# Mutations in an antibody Fv against a GIY-YIG domain-containing protein

The target was a GIY-YIG domain-containing protein from Hyphomicrobiales: MSRNAQRALRDSYKQTPRKAGIYAIRCPGLNAAWIGTSKDLEKAQNRHWFTLKMGTHHLPALQTAWKNEGETAFEYEILETLDDDLSPLARENALKEKLAAWQVKLNAQIL

Starting Fv (heavy chain H: and light chain L:, each numbered sequentially): VH: EVQLVESGGGLVQPGGSLRLSCAASGFTFSLSSSSWVRQAPGKGLEWVATIRLSNGRTYYLDSVKGRFTISRDSSKNTLYLQMNSLRAEDTAVYYCAPSFRLQFAYWGQGTLVTVSS VL: DIQMTQSPSSLSASVGDRVTITCKASQNINYYLAWYQQKPGKAPKTLIYLADKLSTGVPSRFSGSGSGTDFTLTISSLQPEDFATYFCLQNNNYPYTFGQGTKVEIK

Backbone model:
């Protein structure tokens, strides 16, 4: 593969569309999971990790678990992604429906 | 459609080095924690290394710590395993195994590494 | 490290038999256990995740149960295509560890 072809391939990856979907923050040692939705799964973790590190997360149980167990005890996982071609309304409805299904599946709290 | 293609395996002498690659399409490594899992001929599965989704923190099987380095390149959507100071016991098929839905959801076809004099 | 012990190491059974494979963890792993099927020369395939959740496309004759330290994979009516080696995996704590595998042979 030529140098120009390698650059073009790298550039196409940088232009990859953002993915919406369902994600989990879990602490396996506590058998605990928190789930949420995001229109941009790559950014969702940064928001939560920032507030957890600052001590200002809005869910007291999660903030307390984070303080007691430490950052390394927590995992961020993508549970499901949505198709790129959904309308905005269809996407919102799919996120809501899939979040509810995953809540039951994991016996999880909502973020 | 998820596709994972491992490459970089081959025959190498003890003490040598190899770099394994796992190129993905239909799947983005920046959206998962990702692992290498190996299987020696006629033996069971053995987890080797993981790079976490969030902060790039890495974890290794004790016997490979200091010799192997897992990494990823988001611009190439590729997972790597740099293997240095190879030993005969590292001989195995190496699988790329991203973590998705709290499991190893996808597996590549594997690439064979043979370490012998 | 968490050791995973599978039983039996191998078994022979007839088509139609109910087959049970067990996996025991040396520590509590809650429900963070998965089961994989591997046929000769192929990559592993996920059967069960989170101890009892069936992966997409897996036939309903496969089921998983258990929590804590004791886990079971059941094949309710063994089929010829189920000849394979089965592995459990704990993904509760690093290092992630597999059981040693159970080879299922069809009589």
């Amino acid at each position: 593969m030529s140098r120009n072809a390698q650059r073009a391939l790298r550039d196409s990856y940088k232009q990859t569309p953002r993915k919406a979907g369902i994600y989990a923050i879990r602490c396996p040692g506590l058998n605990a999971a928190w789930i949420g939705t995001s229109k941009d799964l790559e950014k969702a973790q940064n928001r939560h990790w920032f507030t957890l590190k600052m001590g200002t997360h809005h869910l007291p149980a999660l903030q307390t678990a984070w303080k007691n167990e430490g950052e390394t005890a927590f995992e961020y996982e993508i549970l499901e992604t949505l198709d790129d071609d959904l309308s905005p309304l269809a996407r919102e409805n799919a996120l809501k429906e899939k979040l509810a299904a995953w809540q039951v599946k994991l016996n999880a709290q909502i973020l | 459609e998820v596709q994972l293609v491992e490459s970089g395996g081959g025959l190498v002498q003890p003490g040598g080095s190899l770099r394994l690659s796992c190129a993905a399409s239909g799947f983005t490594f920046s959206l998962s924690s990702s692992s290498w899992v190996r299987q020696a001929p006629g033996k069971g599965l053995e987890w080797v290394a993981t790079i976490r989704l969030s902060n790039g923190r890495t974890y290794y099987l004790d016997s490979v710590k200091g010799r192997f380095t897992i990494s990823r390149d988001s611009s190439k959507n590729t997972l790597y395993l740099q293997m240095n100071s190879l030993r005969a016991e590292d001989t195995a098929v190496y699988y790329c195994a991203p973590s998705f839905r709290l499991q190893f959801a996808y597996w590549g076809q594997g690439t064979l590494v043979t370490v012998s004099s | 490290d968490i050791q995973m012990t599978q039983s039996p190491s191998s078994l022979s059974a007839s088509v139609g038999d109910r087959v049970t494979i067990t996996c025991k963890a040396s520590q509590n792993i809650n429900y963070y256990l998965a089961w994989y099927q591997q046929k000769p020369g192929k990559a592993p395939k996920t059967l069960i995740y989170l101890a009892d959740k069936l992966s997409t496309g897996v036939p309903s004759r496969f089921s998983g149960s258990g929590s804590g330290t004791d886990f079971t994979l059941t094949i309710s009516s063994l089929q010829p295509e189920d000849f394979a080696t089965y592995f459990c995996l704990q993904n509760n704590n690093y290092p992630y560890t597999f059981g040693q595998g159970t080879k299922v042979e069809i009589k």

All structures and effects on binding were computational estimates, and none was tested experimentally.

## L:p.Tyr31Met

The first mutant carried L:p.Tyr31Met in CDR-L1. The starting Fv could not be placed reliably on the target, so the tyrosine had no assignable contacts. The mutation was predicted to be unfavorable for binding. The mutant also lacked a reliable pose, leaving no structural explanation, and the starting design remained the parent sequence.

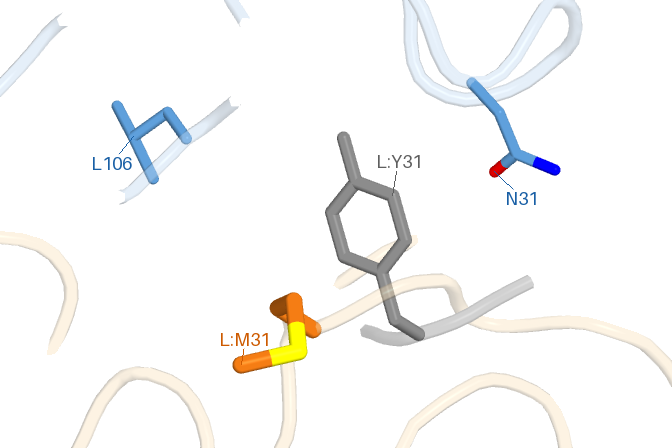
L:p.Tyr31Met with target Asn31 and Leu106, showing the old side chain in gray, the new one in orange and target residues in blue. Throughout, dashed lines are the polar contacts of just the one model drawn; some don't hold up in repeat predictions, and the text doesn't count them.

## H:p.Leu53Thr and L:p.Asn92Arg

H:p.Leu53Thr made a CDR-H2 residue smaller and more polar, while L:p.Asn92Arg added positive charge to CDR-L3. Neither original residue had defined contacts. Edited in this way, the binder was expected to bind less strongly. Its placement stayed uncertain, and both mutations were dropped.

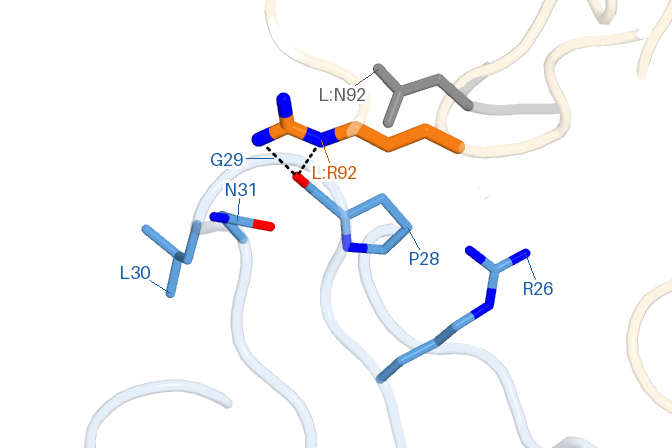
L:p.Asn92Arg with target Arg26 and Pro28 through Asn31.

## H:p.Ser30Asn and H:p.Arg52Leu

H:p.Ser30Asn enlarged a polar CDR-H1 residue, and H:p.Arg52Leu removed a charge from CDR-H2, again at positions without assignable partners. Carrying both, the binder formed a weaker predicted interaction than the parent sequence. No dependable pose emerged to explain why, and the pair was discarded.

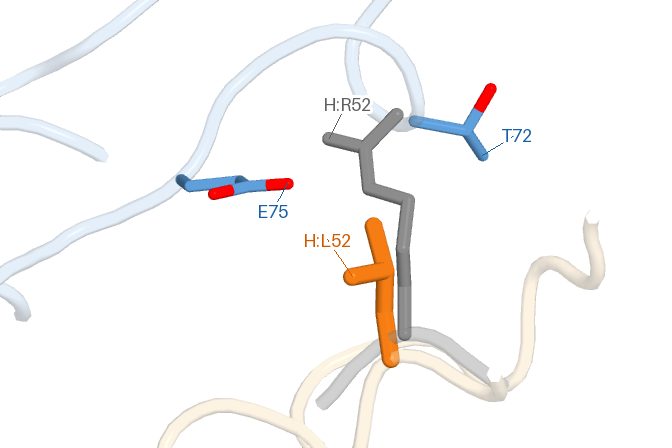
H:p.Arg52Leu with target Thr72 and Glu75, the old binder superimposed on the new pose.

## L:p.Tyr31Ile

L:p.Tyr31Ile replaced the CDR-L1 tyrosine, whose contacts were still undefined, with a branched aliphatic residue. The mutation was predicted to be highly favorable for binding and entered the parent sequence. The Fv now adopted a defined pose in which L:Ile31 grazed Lys105 and Leu106 on a target helix. Since methionine had fared poorly, compact shape probably mattered more than hydrophobicity alone, although such light contacts did not account for the size of the gain.

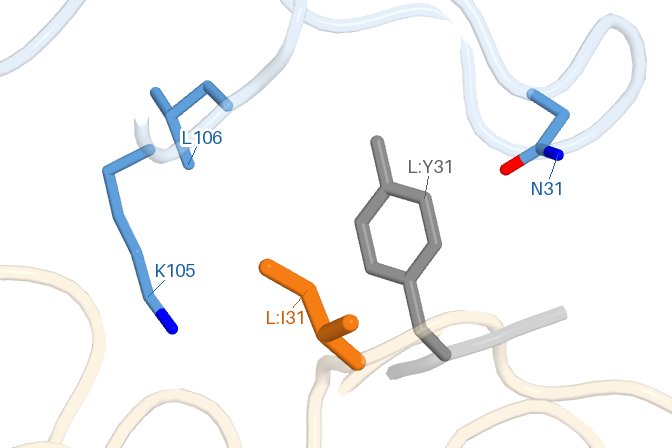
L:p.Tyr31Ile with target Asn31, Lys105 and Leu106.

## H:p.Leu102Phe

H:p.Leu102Phe enlarged a CDR-H3 leucine that rested against target Arg26, Glu77 and Leu79. With this mutation, the binder was expected to bind far less strongly, and leucine was retained. The complex could no longer be modeled with confidence, suggesting that this parent sequence could not accommodate a rigid ring against the target strands.

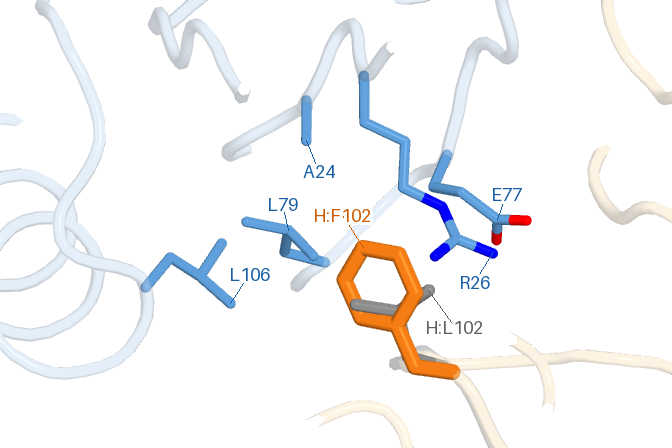
H:p.Leu102Phe with target Ala24, Arg26, Glu77, Leu79 and Leu106.

## L:p.Tyr49Ala

L:p.Tyr49Ala truncated a framework tyrosine in marginal contact with target Trp102. The mutant's computed interaction was weaker than that of the parent sequence, and it was set aside. Alanine made no persistent contact. Packing of H:Arg101 on target Leu79 and of L:Lys53 on target Lys105 disappeared, as did the hydrogen bond from L:Asn30 to target Asn31. The tyrosine may therefore have supported the surrounding loops.

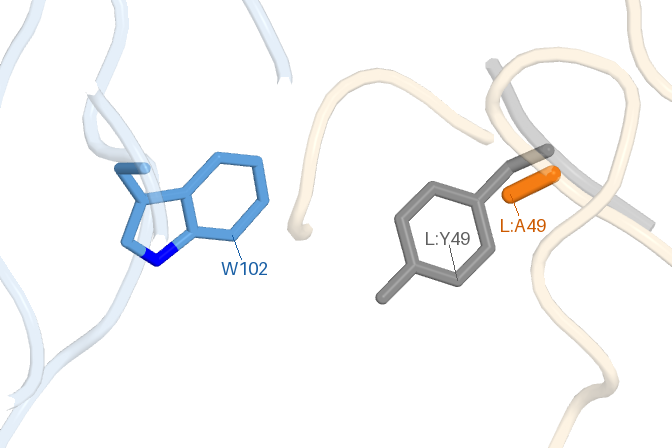
L:p.Tyr49Ala with target Trp102.

## L:p.Asp52Arg

L:p.Asp52Arg reversed the charge of a CDR-L2 aspartate that formed a salt bridge with target Lys105. The mutation was predicted to be strongly unfavorable for binding and was rejected. The pose became unreliable, plausibly because an attractive ion pair had given way to two positive charges.

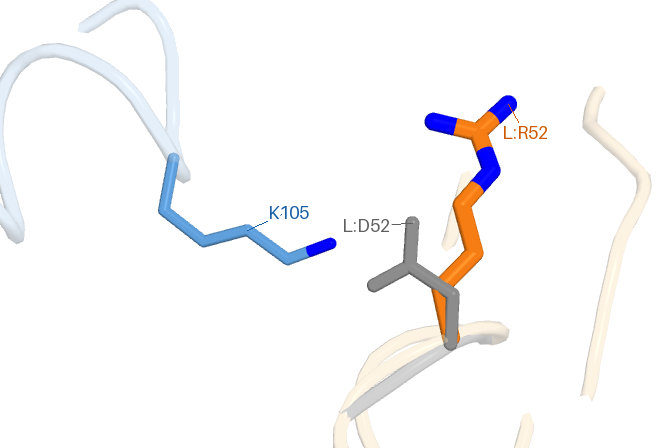
L:p.Asp52Arg with target Lys105, the mutant superimposed on the earlier pose.

## H:p.Arg101Gly

H:p.Arg101Gly removed a CDR-H3 side chain. The arginine had packed against target Leu79 and Trp102, hydrogen-bonded to the Leu79 backbone and shared a main-chain hydrogen bond with target Ile78. So edited, the binder was expected to bind more strongly, and it became the parent sequence.

Glycine kept only the Ile78 bond, and H:Ser54 ceased to pack on target Gln45. Lost contacts did not explain an improvement. Possibly the long, charged side chain cost more to accommodate than it contributed, whereas the backbone pairing needed no side chain.

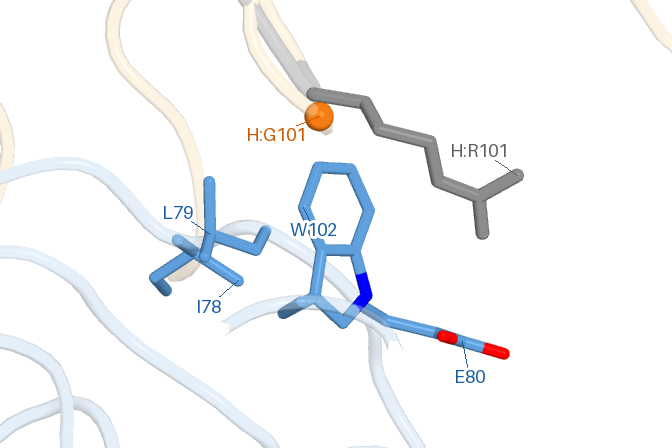
H:p.Arg101Gly with target Ile78, Leu79, Glu80 and Trp102.

## L:p.Asp52Gly and L:p.Asn91Asp

L:p.Asp52Gly removed the carboxylate paired with target Lys105, while L:p.Asn91Asp introduced one at a CDR-L3 position that skimmed target Arg26. Carrying both, the binder formed a much weaker predicted interaction than the parent sequence, and neither was kept. No reliable pose remained. Loss of the salt bridge was a likely cause, consistent with L:p.Asp52Arg, but the two mutations were not separated.

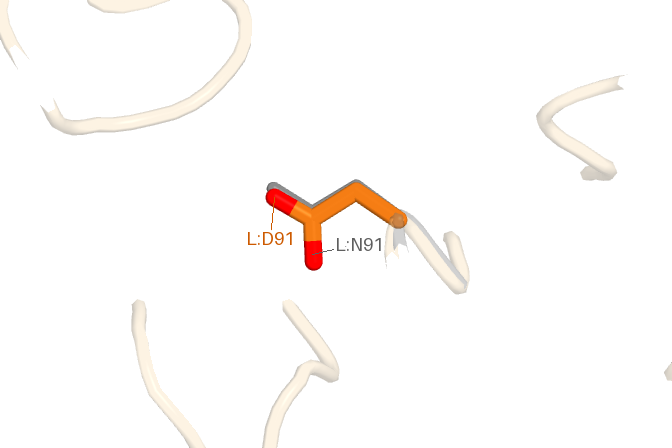
L:p.Asn91Asp superimposed on the earlier pose, with no target residue near enough to be drawn.

## H:p.Asn55Val and L:p.Tyr32Arg

H:p.Asn55Val altered a CDR-H2 residue that lightly touched target Gln45, and L:p.Tyr32Arg replaced a CDR-L1 ring lying against target Arg26. The pair was computed to be unfavorable for binding and was dropped. H:Val55 kept the marginal contact, but L:Arg32 brought a like charge close to Arg26. The pose shifted, and L:Leu50 lost its packing on target Trp102 and Lys105 and its backbone hydrogen bond to Lys105. Repulsion between the arginines was a plausible cause, though valine may have contributed.

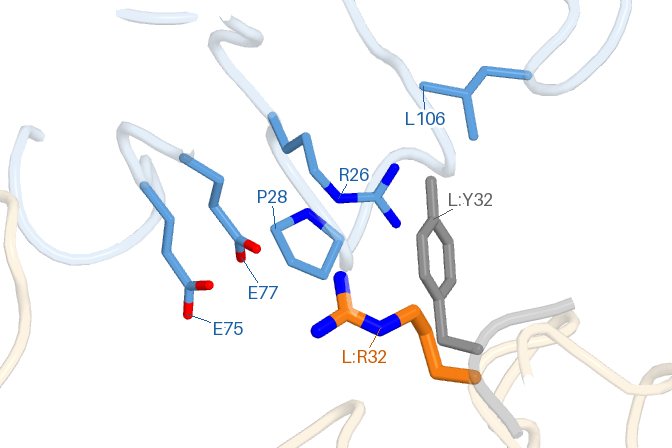
L:p.Tyr32Arg with target Arg26, Pro28, Glu75, Glu77 and Leu106.

## H:p.Phe29Ser and H:p.Leu102Phe

H:p.Phe29Ser replaced a CDR-H1 residue with no stable target contact, and H:p.Leu102Phe again replaced the leucine against target Arg26, Glu77 and Leu79. With both mutations, the binder was expected to bind more strongly, and both were carried forward.

In a shifted pose, H:Phe102 packed on the same residues and added a backbone hydrogen bond to Glu77, while H:Ser29 grazed target Lys19 and Thr81. H:Ser30 gained packing on target Ile78 and a backbone hydrogen bond to Thr81, and H:Ser32 bonded to Glu77. In exchange, H:Phe100 stopped packing on Ile78 and Thr81, and H:Arg52 lost its salt bridge with target Glu75. The contrast with H:p.Leu102Phe alone suggested that the ring's fit depended on H:Ser29, the previously acquired H:Gly101, or both.

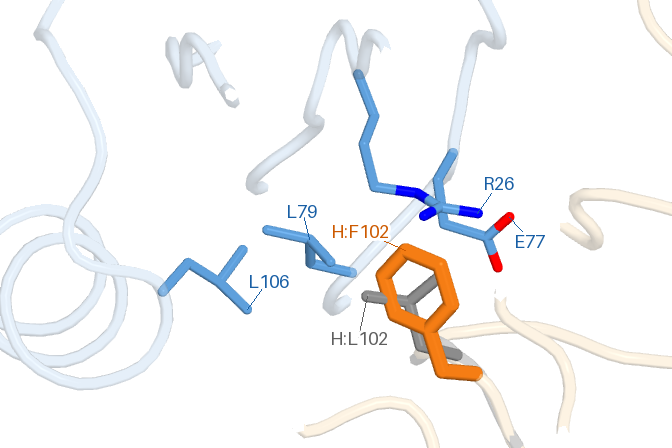
H:p.Leu102Phe with target Arg26, Glu77, Leu79 and Leu106.

## H:p.Asn55Leu and L:p.Asp52Tyr

H:p.Asn55Leu replaced the asparagine bordering target Gln45, and L:p.Asp52Tyr replaced the salt-bridge partner of target Lys105. This mutant's modeled interaction was far weaker than that of the parent sequence, and it was rejected. H:Leu55 packed against target Gln45 and Trp49, but L:Tyr52 only brushed Lys105. Hydrogen bonds from L:Asn30 to target Asn31 and from the L:Leu50 backbone to Lys105 were lost. Arginine, glycine and tyrosine in place of L:Asp52 had each accompanied a large decline, pointing to a need for the carboxylate.

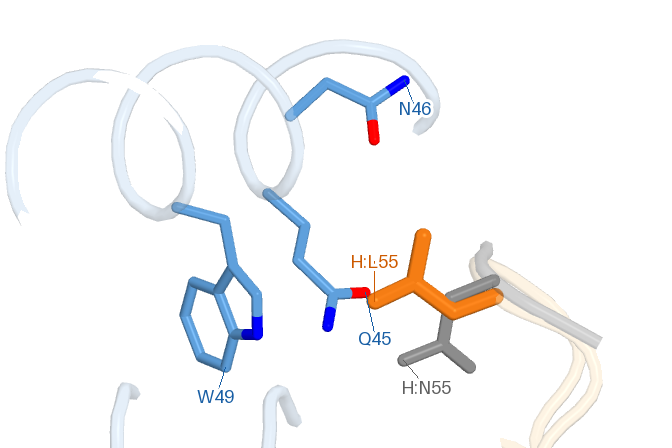
H:p.Asn55Leu with target Gln45, Asn46 and Trp49.

## H:p.Gly101Ser

H:p.Gly101Ser added a small polar side chain to the glycine whose main chain paired with target Ile78. The mutation was predicted to be unfavorable for binding, so glycine stayed. A serine hydrogen bond to the Ile78 backbone replaced the main-chain pairing.

L:Asn30 and L:Ile31 gained contacts with target Leu106, and L:Tyr32 hydrogen-bonded to target Arg26. However, H:Ser30 lost its hold on target Ile78 and Thr81, and H:Ser32 no longer packed on target Glu77. The heavy-chain losses apparently outweighed the light-chain gains.

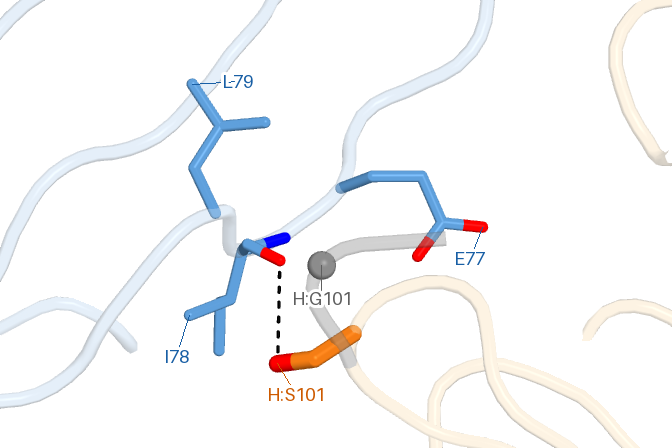
H:p.Gly101Ser with target Glu77, Ile78 and Leu79.

## H:p.Gly101Ser and L:p.Lys53Ser

H:p.Gly101Ser, at the same Ile78-paired glycine, was combined with L:p.Lys53Ser, which shortened a CDR-L2 lysine lying against target Trp102 and Lys105. Edited at both sites, the binder was expected to bind more strongly and became the parent sequence.

H:Ser101 now preserved the main-chain pairing with target Ile78, formed a backbone hydrogen bond to target Glu77, and both packed on target Leu79 and bonded to its backbone. L:Ser53 hydrogen-bonded to Lys105. Comparison with the preceding mutant showed that L:p.Lys53Ser helped when H:Ser101 was present. Removing a positive charge beside Lys105 may have let both chains settle together.

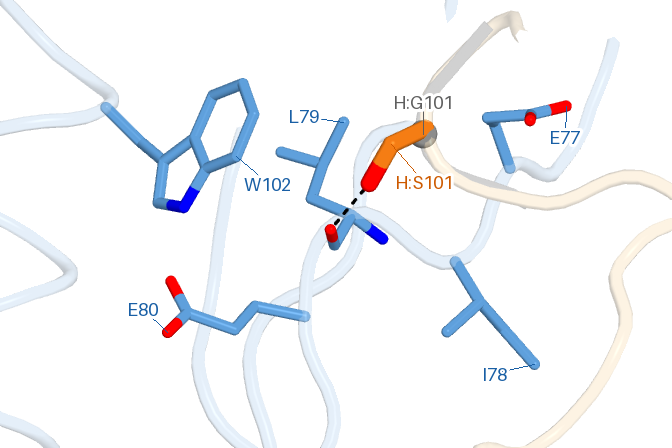
H:p.Gly101Ser with target Glu77 through Glu80 and Trp102.

## L:p.Asn28Arg and L:p.Asn93Ile

L:p.Asn28Arg in CDR-L1 and L:p.Asn93Ile in CDR-L3 changed residues that just reached target Asn31 and Pro28, respectively. The predicted interaction roughly matched that of the parent sequence, which was retained. L:Arg28 found no lasting partner, L:Ile93 still only grazed Pro28, and H:Ser101 lost its backbone bond to target Glu77. Both mutated positions appeared peripheral.

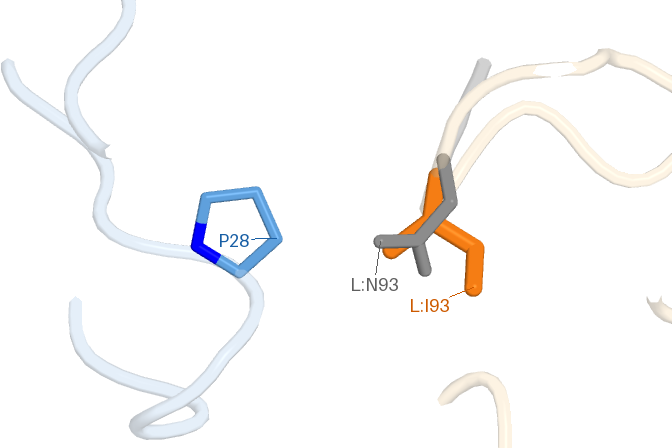
L:p.Asn93Ile with target Pro28.

## H:p.Ser54Tyr and H:p.Arg57Lys

In CDR-H2, H:p.Ser54Tyr replaced a serine hydrogen-bonded to target Gln45, and H:p.Arg57Lys replaced an arginine packed against target Thr72. The pair was computed to be about neutral for binding and was not adopted. H:Tyr54 lay against target Glu42, Tyr76 and Ile78, whereas H:Lys57 scarcely reached Thr72. The added aromatic packing may have balanced the lost interactions.

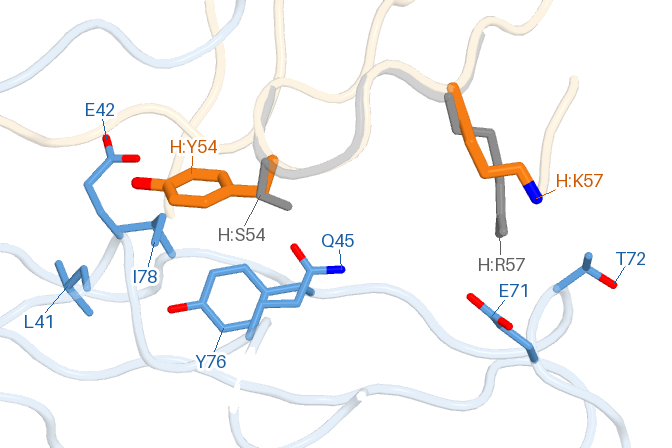
H:p.Ser54Tyr and H:p.Arg57Lys with target residues including Glu42, Gln45, Thr72, Tyr76 and Ile78.

## H:p.Ser30Gly

H:p.Ser30Gly trimmed the CDR-H1 serine that packed on target Ile78 and bonded through its backbone to target Thr81. With this mutation, the binder was expected to bind less strongly, and serine was kept. Glycine made only faint contact with both residues, and L:Leu50 lost its packing on target Leu106. The missing side chain and greater flexibility probably loosened the loop.

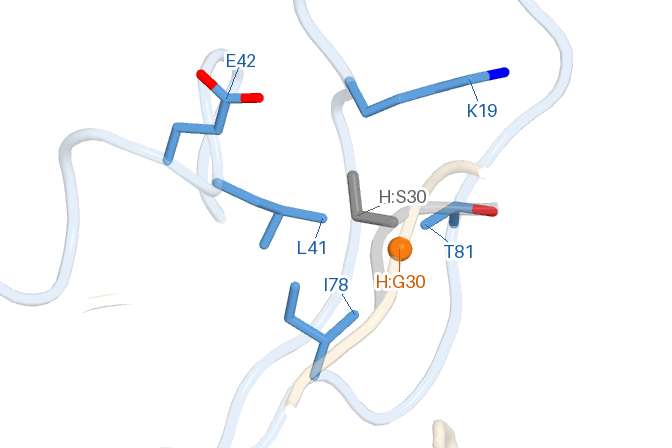
H:p.Ser30Gly with target residues including Lys19, Ile78 and Thr81.

## Final design and interface preferences

The best design was: VH: EVQLVESGGGLVQPGGSLRLSCAASGFTSSLSSSSWVRQAPGKGLEWVATIRLSNGRTYYLDSVKGRFTISRDSSKNTLYLQMNSLRAEDTAVYYCAPSFSFQFAYWGQGTLVTVSS VL: DIQMTQSPSSLSASVGDRVTITCKASQNINIYLAWYQQKPGKAPKTLIYLADSLSTGVPSRFSGSGSGTDFTLTISSLQPEDFATYFCLQNNNYPYTFGQGTKVEIK

Relative to the start, it carried H:p.Phe29Ser, H:p.Arg101Ser, H:p.Leu102Phe, L:p.Tyr31Ile and L:p.Lys53Ser. Its predicted binding was far stronger, and its interface was modeled with confidence.

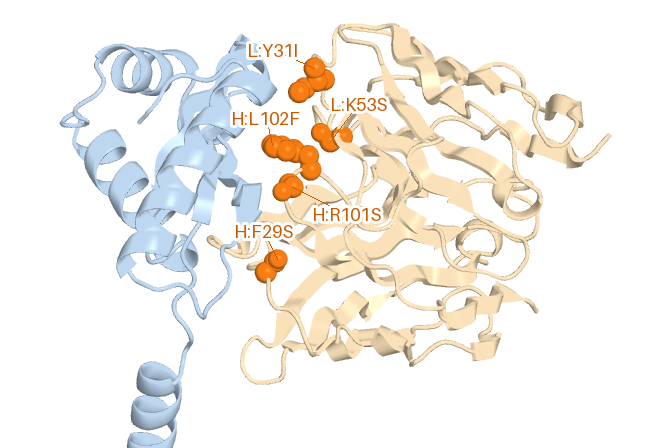
The final complex, with the target in pale blue, the binder in pale orange and side chains differing from the start as orange spheres.

The predictions favored a heavy chain that hydrogen-bonded along the target strand from Tyr76 to Thr81. Small polar residues suited this surface at H:Ser30, H:Ser32 and H:Ser101, with the last pairing its main chain with target Ile78. H:Arg52 supplied a countercharge for target Glu77, and the hydrophobic H:Phe102 covered target Arg26, Glu77 and Leu79.

In the light chain, they favored surrounding target Lys105 with an acid at L:Asp52, a small neutral hydrogen-bonding residue at L:Ser53, and branched aliphatic residues at L:Ile31 and L:Leu50. Aromatic rings were best retained at L:Tyr49 and at L:Tyr32, which joined L:Asn92 in engaging target Arg26.

The models argued most consistently against replacing L:Asp52. They also disfavored truncating L:Tyr49 or H:Ser30 and, less certainly, placing positive charge beside target Arg26. H:Phe102 and H:Ser101 were favored only in combination with other mutations, so neither should be assumed to help alone.